Biochemist: How does a nanobody cover a greasy patch while also satisfying the charged and polar groups set into it? That is the problem posed by this site on small ribosomal subunit protein bS6 from Planctomycetota.

The target is: MRQHFYEGMFLVDSGKFATDADAVTNDIMSVLAKAGATVVAHRPWQDGKLAYEIQGMKKGLHYIVCFTMRGAGMKTLIRQCQLNETIIRQMFIVHSQQIFDATVGAITGAVTSPPESQSNERPERGRNDRRRDEMPVDDDE

The starting nanobody is: DVQLQESGGGLVQAGGSLRLSCAASGSTPRIKAMGWWRQAPGKEREFVARILIGWFSLLADSVKGRFTISIDSAENTLALQMNRLKPEDTAVYYCFAEDSSLYWGQGTQVTVSS

Structural biologist: The structures here are computed, so every effect on binding is a prediction rather than a measurement. The target offers nonpolar surface at M9, W45, M91 and I93, and along a helix bearing I99, A102, A106 and I107. Its E7, H95, S96 and T103 supply the polar groups.

Biochemist: Binder S57, in CDR2, only grazes target W45. Does the S57T variant hold on more tightly?

Structural biologist: Seemingly not; its predicted grip stays similar. The binder shifts and T57 makes a backbone hydrogen bond to target W45, while binder L102 loses target Q98. These may offset each other. The starting design stays.

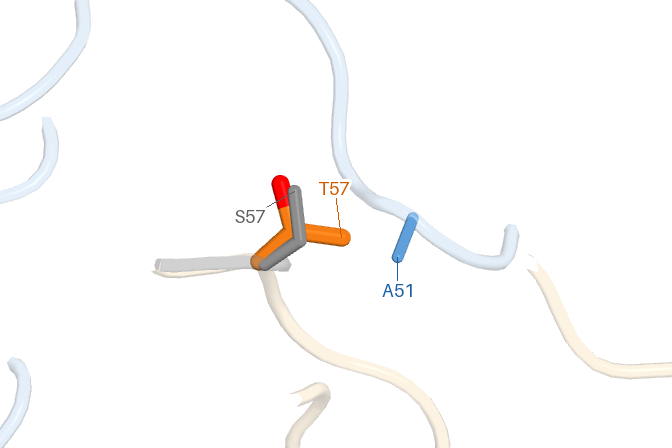
S57T near target A51, with the old binder laid onto the new pose, the old side chain gray, the new one orange and the target blue. Here and below, any dashes link polar atoms that lie close in one sampled model; the text counts only contacts that most of the models share.

Biochemist: Binder F56 rests against target M9 and W45, and F96, in CDR3, against target I99. Would ordering F56L with F96M give me a better binder?

Structural biologist: No, the prediction is an equivalent binder, so neither is kept. L56 retains target M9 and trades W45 for H62, M96 still meets target I99, and binder E98 loses a hydrogen bond to target S96. This pair of nonpolar replacements seems tolerable here.

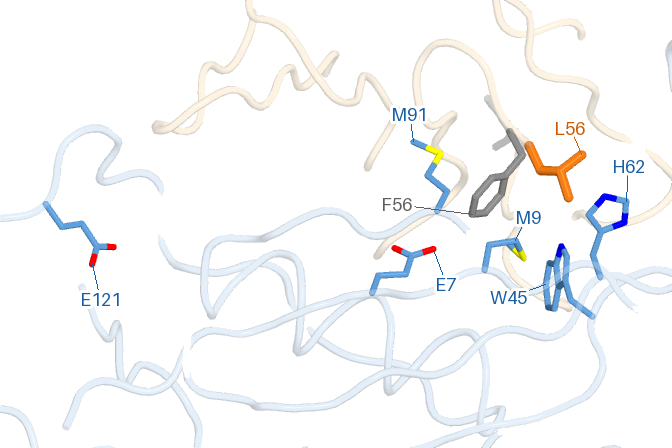
F56L among target M9, W45, H62 and M91.

Biochemist: In CDR2, R50 forms a salt bridge with target E7, and W55 lies against target M9 and M91. Verdict on R50K with W55G?

Structural biologist: Predicted to be beneficial, and both carry forward. K50 keeps the salt bridge and adds hydrogen bonds to target H95 and T103, while G55 has no lasting contact. Lysine may fit better, or shedding the bulky ring may let the loop settle; neither change can take the credit alone.

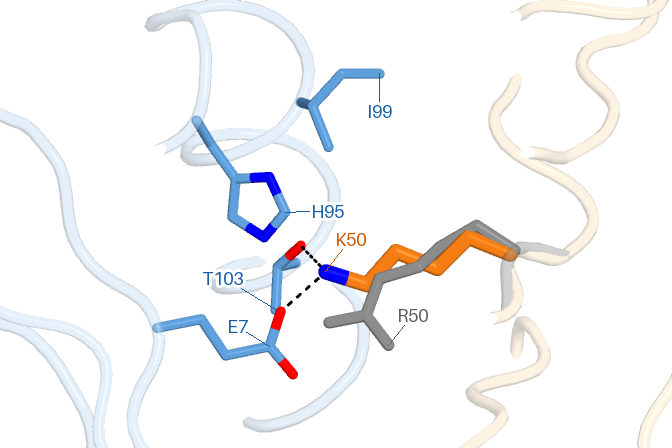
R50K with target E7, H95, I99 and T103, the old binder laid onto the new pose.

Biochemist: E98, in CDR3, hydrogen-bonds to target H95 and S96, including the S96 backbone, and leans on H95 and I99. Does E98S show enhanced affinity over the best design so far?

Structural biologist: No, predicted affinity is greatly diminished, so E98 stays. No reliable binding arrangement emerges, but serine is uncharged and probably too short to reach glutamate's partners.

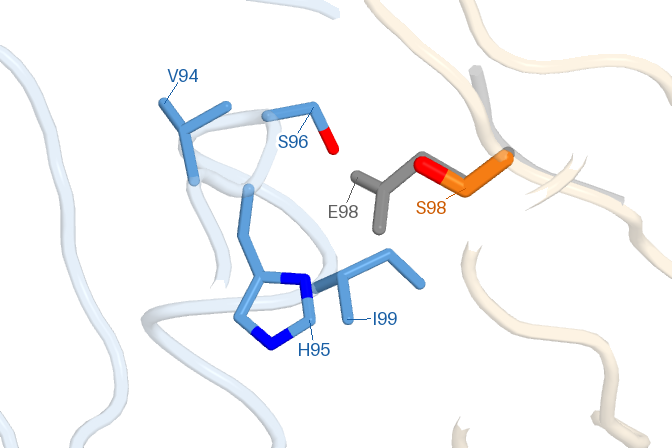
E98S laid onto the earlier pose, beside target V94, H95, S96 and I99.

Biochemist: Also in CDR3, S101 has no regular partner, and L102 touches target Q98 and I99. What do S101Q and L102I together do to affinity?

Structural biologist: They lower it in the prediction, and both are dropped. Q101 finds no partner either, and I102 keeps leucine's neighbours. The binder shifts, its F56 exchanging target W45 for M91, but the contacts don't clearly explain the loss.

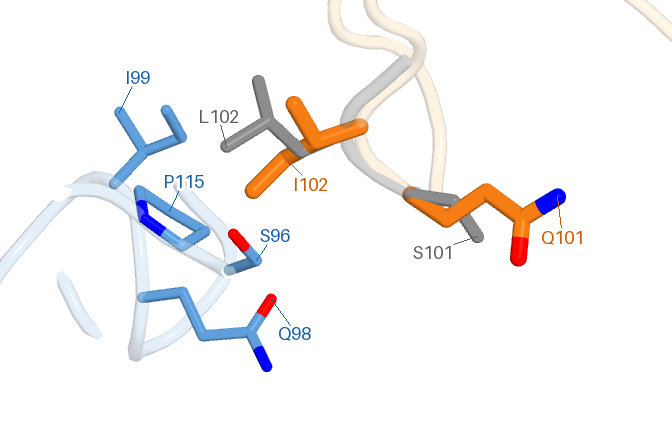
S101Q and L102I with target S96, Q98, I99 and P115, the old binder laid onto the new pose.

Biochemist: Back to binder S57 and its glancing contact with target W45. Does S57P hold on more tightly?

Structural biologist: Seemingly yes; the modelled grip tightens, making this the best design so far. Proline still only brushes target W45, while binder F56 moves from W45 to target M91. That exchange also occurs in the previous variant, so it is an unlikely explanation by itself. Proline restricts the backbone and may hold CDR2 in a useful shape.

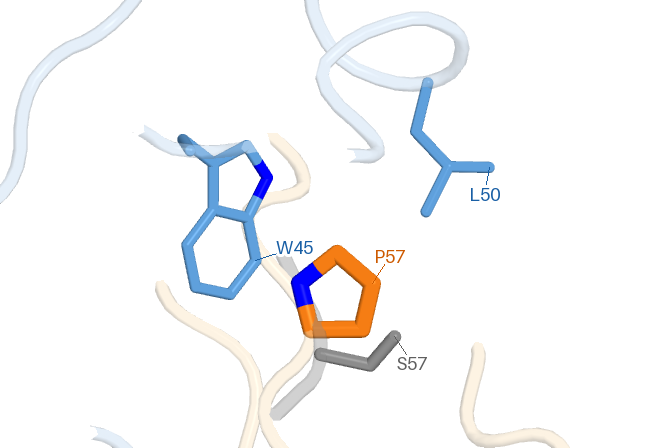
S57P beside target W45 and L50.

Biochemist: Binder K50 now pairs with target E7 and lies against I99 and T103, while binder I53 makes no consistent contact. Would ordering K50F with I53L give me a better binder?

Structural biologist: No, a far worse one is predicted, and neither is kept. The variant cannot be placed on the target with confidence. I suspect the lost salt bridge, though this pair doesn't separate the two changes.

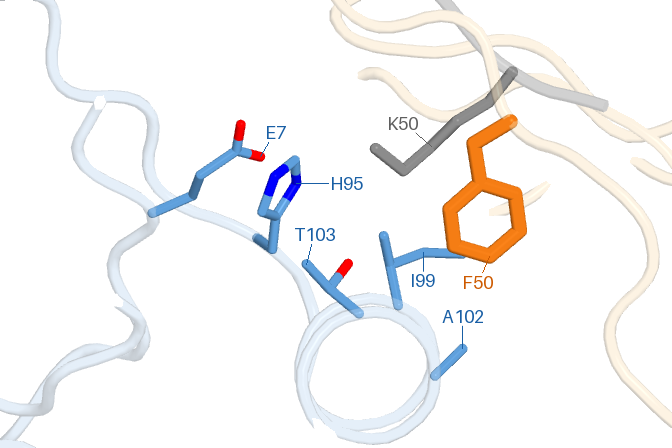
K50F among target E7, H95, I99, A102 and T103.

Biochemist: Verdict on K50Q alone, replacing target E7's partner with a neutral amide?

Structural biologist: Strongly detrimental in the prediction, so it is dropped. There is no trustworthy pose to inspect. Glutamine can still donate hydrogen bonds, which suggests that polarity alone cannot replace the positive charge.

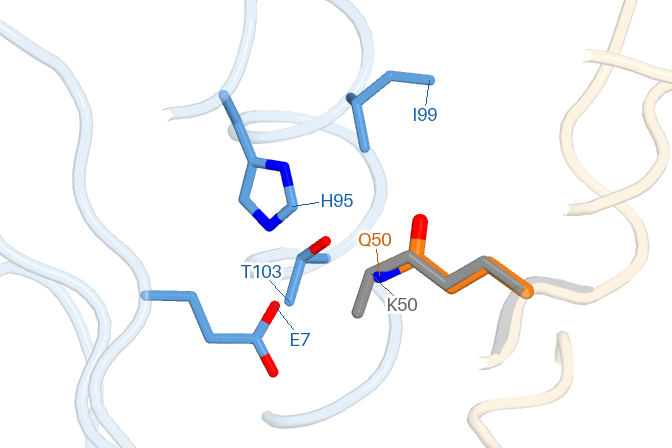
K50Q laid onto the earlier pose, with target E7, H95, I99 and T103.

Biochemist: That lysine also lies along target I99 and T103. Does K50L show enhanced affinity?

Structural biologist: No, computed affinity is greatly diminished, and K50 stays. Leucine loses the salt bridge and only skims target I99 and T103, while binder F56 slips from target M91 back to W45. Every uncharged replacement tried here fares badly, consistent with target E7 needing a positive partner.

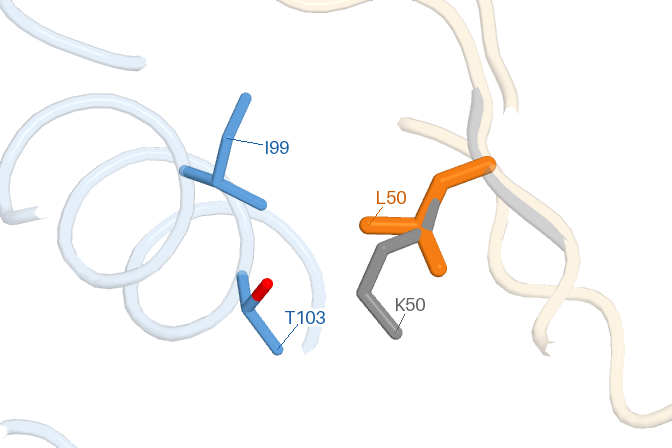
K50L with target I99 and T103, the old binder laid onto the new pose.

Biochemist: L58, in CDR2, nestles among target W45, T103, A106 and I107, and binder E98 hydrogen-bonds to target H95 and S96. What does L58Y with E98D do to affinity?

Structural biologist: It lowers predicted affinity sharply, so neither carries forward. No dependable complex emerges. Tyrosine may crowd leucine's niche, and aspartate, though still negative, may fall short of glutamate's partners. Either or both could be responsible.

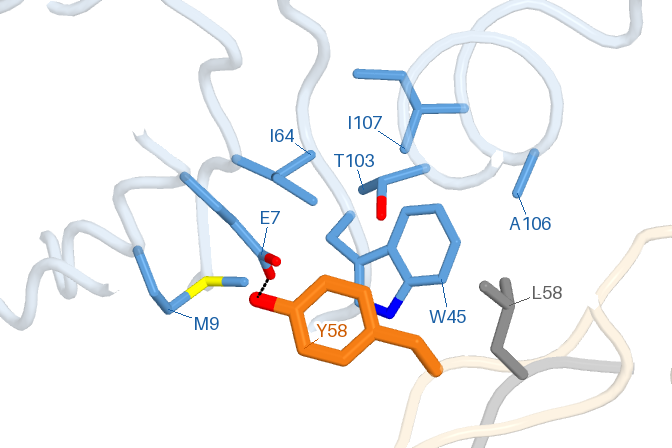
L58Y among target W45, T103, A106 and I107.

Biochemist: G54, in CDR2, has no stable contact with the target. Does G54A hold on more tightly?

Structural biologist: Seemingly yes; a firmer grip is predicted, and this becomes the best design so far. A54 meets target M91. As the binder adjusts, its K50 regains a hydrogen bond to target T103 and its F56 recovers target W45. The methyl group probably fills a small nonpolar gap and may also steady the loop.

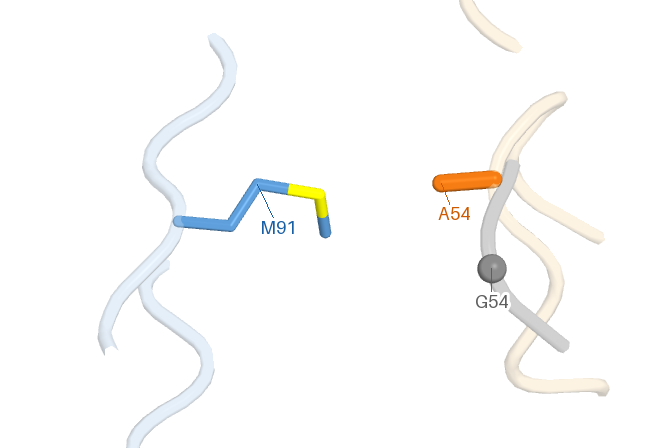
G54A beside target M91.

Biochemist: Binder L102 sits against target Q98 and I99. Would ordering L102Y give me a better binder than I have now?

Structural biologist: No, expect a much worse one; L102 stays. Tyrosine keeps target I99, loses Q98 and reaches P115, with the nanobody adopting a different pose. The larger ring may not fit the earlier arrangement.

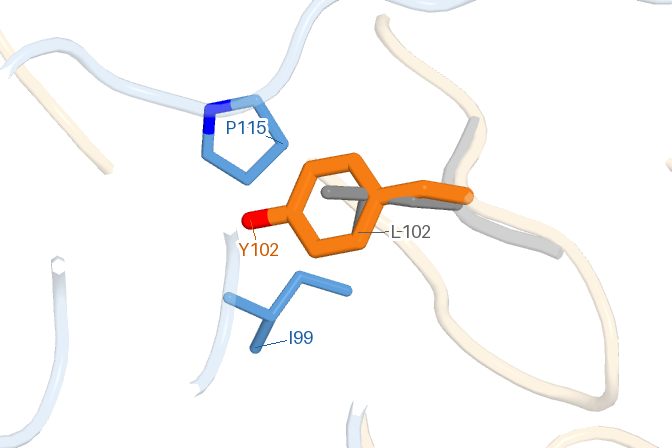
L102Y with target I99 and P115, the old binder laid onto the new pose.

Biochemist: Binder P57 brushes target W45, and binder L58 sits between that ring and the target helix. Verdict on P57I with L58R?

Structural biologist: Predicted to be severely detrimental, so both are discarded. The binder's placement is too uncertain to read contacts from. Arginine would bring charge into a largely nonpolar niche, and isoleucine would release proline's backbone restraint, but I can't apportion the blame.

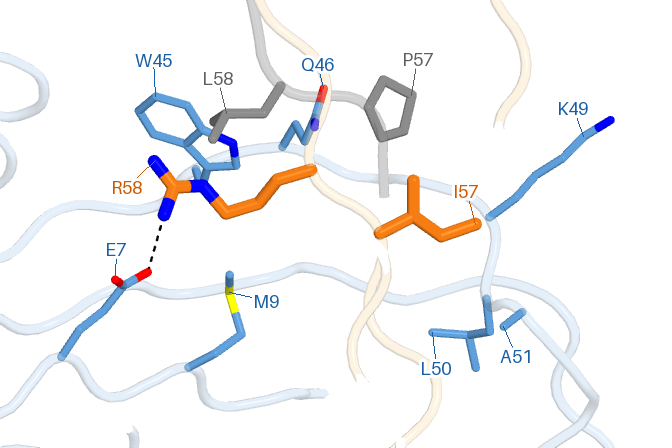
P57I and L58R near target E7, M9, W45 and L50.

Biochemist: Return to binder E98, the partner of target H95 and S96. Does E98Y show enhanced affinity over the best design so far?

Structural biologist: No, modelled affinity is much diminished, and glutamate stays. No convincing bound structure appears. A bulky, neutral phenol probably cannot reproduce the carboxylate's hydrogen bonds. Together with E98S, this suggests that a hydroxyl is no substitute, whether on a short side chain or a long one.

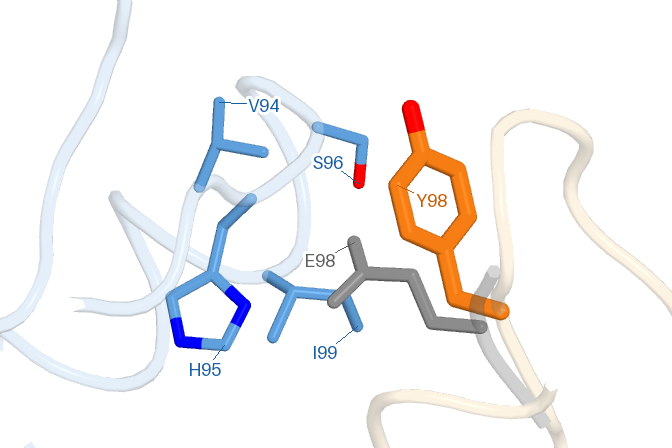
E98Y laid onto the earlier pose, beside target V94, H95, S96 and I99.

Biochemist: Binder S101 still lacks a steady partner. What does S101N do to affinity?

Structural biologist: Nothing meaningful; predicted affinity holds steady, and serine stays. Asparagine gains a hydrogen bond to target R132, outside the main site. Such a peripheral bond may do little more than replace one with water.

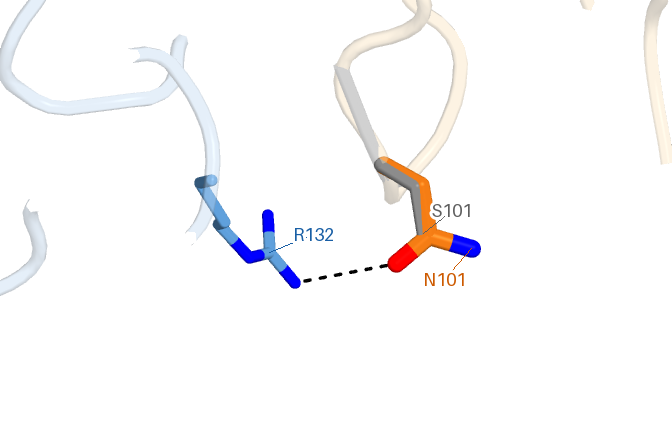
S101N with target R132, the old binder laid onto the new pose.

Biochemist: Binder F56 now contacts target M9, W45, H62 and M91. Does F56M hold on more tightly?

Structural biologist: Seemingly not; its predicted grip loosens greatly, so F56 stays. Methionine keeps target M9 and W45 but loses H62 and M91, and binder K50 loses its hydrogen bond to target T103. A flexible chain may span this patch less well than a flat ring. Leucine is tolerated in the earlier variant, but alongside F96M and in a different CDR2, so the preference may depend on the surrounding loop.

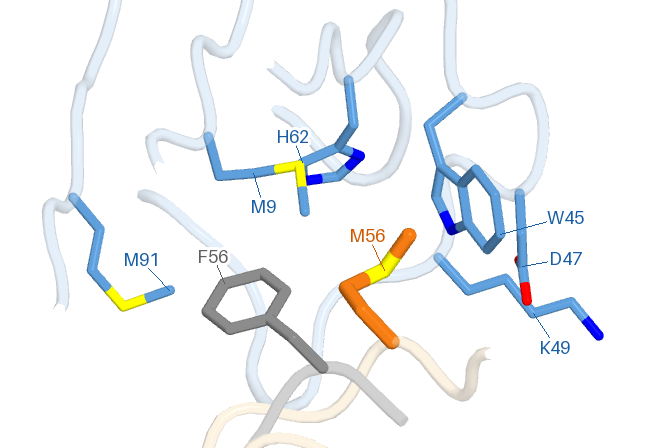
F56M among target M9, W45, H62 and M91.

Biochemist: Which design comes out best overall?

Structural biologist: The one carrying R50K, G54A, W55G and S57P, all in CDR2. It is predicted to bind far better than the start, and its interface is modelled with confidence.

Its sequence is: DVQLQESGGGLVQAGGSLRLSCAASGSTPRIKAMGWWRQAPGKEREFVAKILIAGFPLLADSVKGRFTISIDSAENTLALQMNRLKPEDTAVYYCFAEDSSLYWGQGTQVTVSS

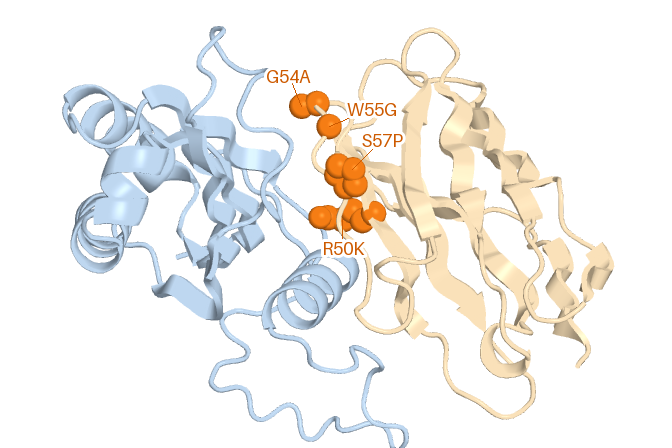
The whole final complex, with the target pale blue, the binder pale orange and the side chains that differ from the start as orange spheres.

Biochemist: So what does this target want from a binder?

Structural biologist: The predictions favor well-placed charges within close nonpolar packing. Binder position 50 needs a positive side chain facing target E7, lysine in the best design, and position 98 needs glutamate reaching target H95 and S96. Around them, the predictions favor binder F56 across target M9, W45, H62 and M91, binder L58 between target W45 and the helix, and binder L102 against target Q98 and I99. The binder's A54 adds a small contact with target M91, and its P57 probably shapes the loop.

Binder W37, F47 and F96 cover more of the helix, and binder K32 hydrogen-bonds to the backbone of target V94, though no variant isolates their contributions. Avoid neutral residues at binder position 50, serine or tyrosine at 98, methionine at 56 and tyrosine at 102. Bulk or charge at 58 also looks risky, although that evidence comes from paired changes. An extra hydrogen bond at the rim is not, by itself, a reason to expect tighter binding.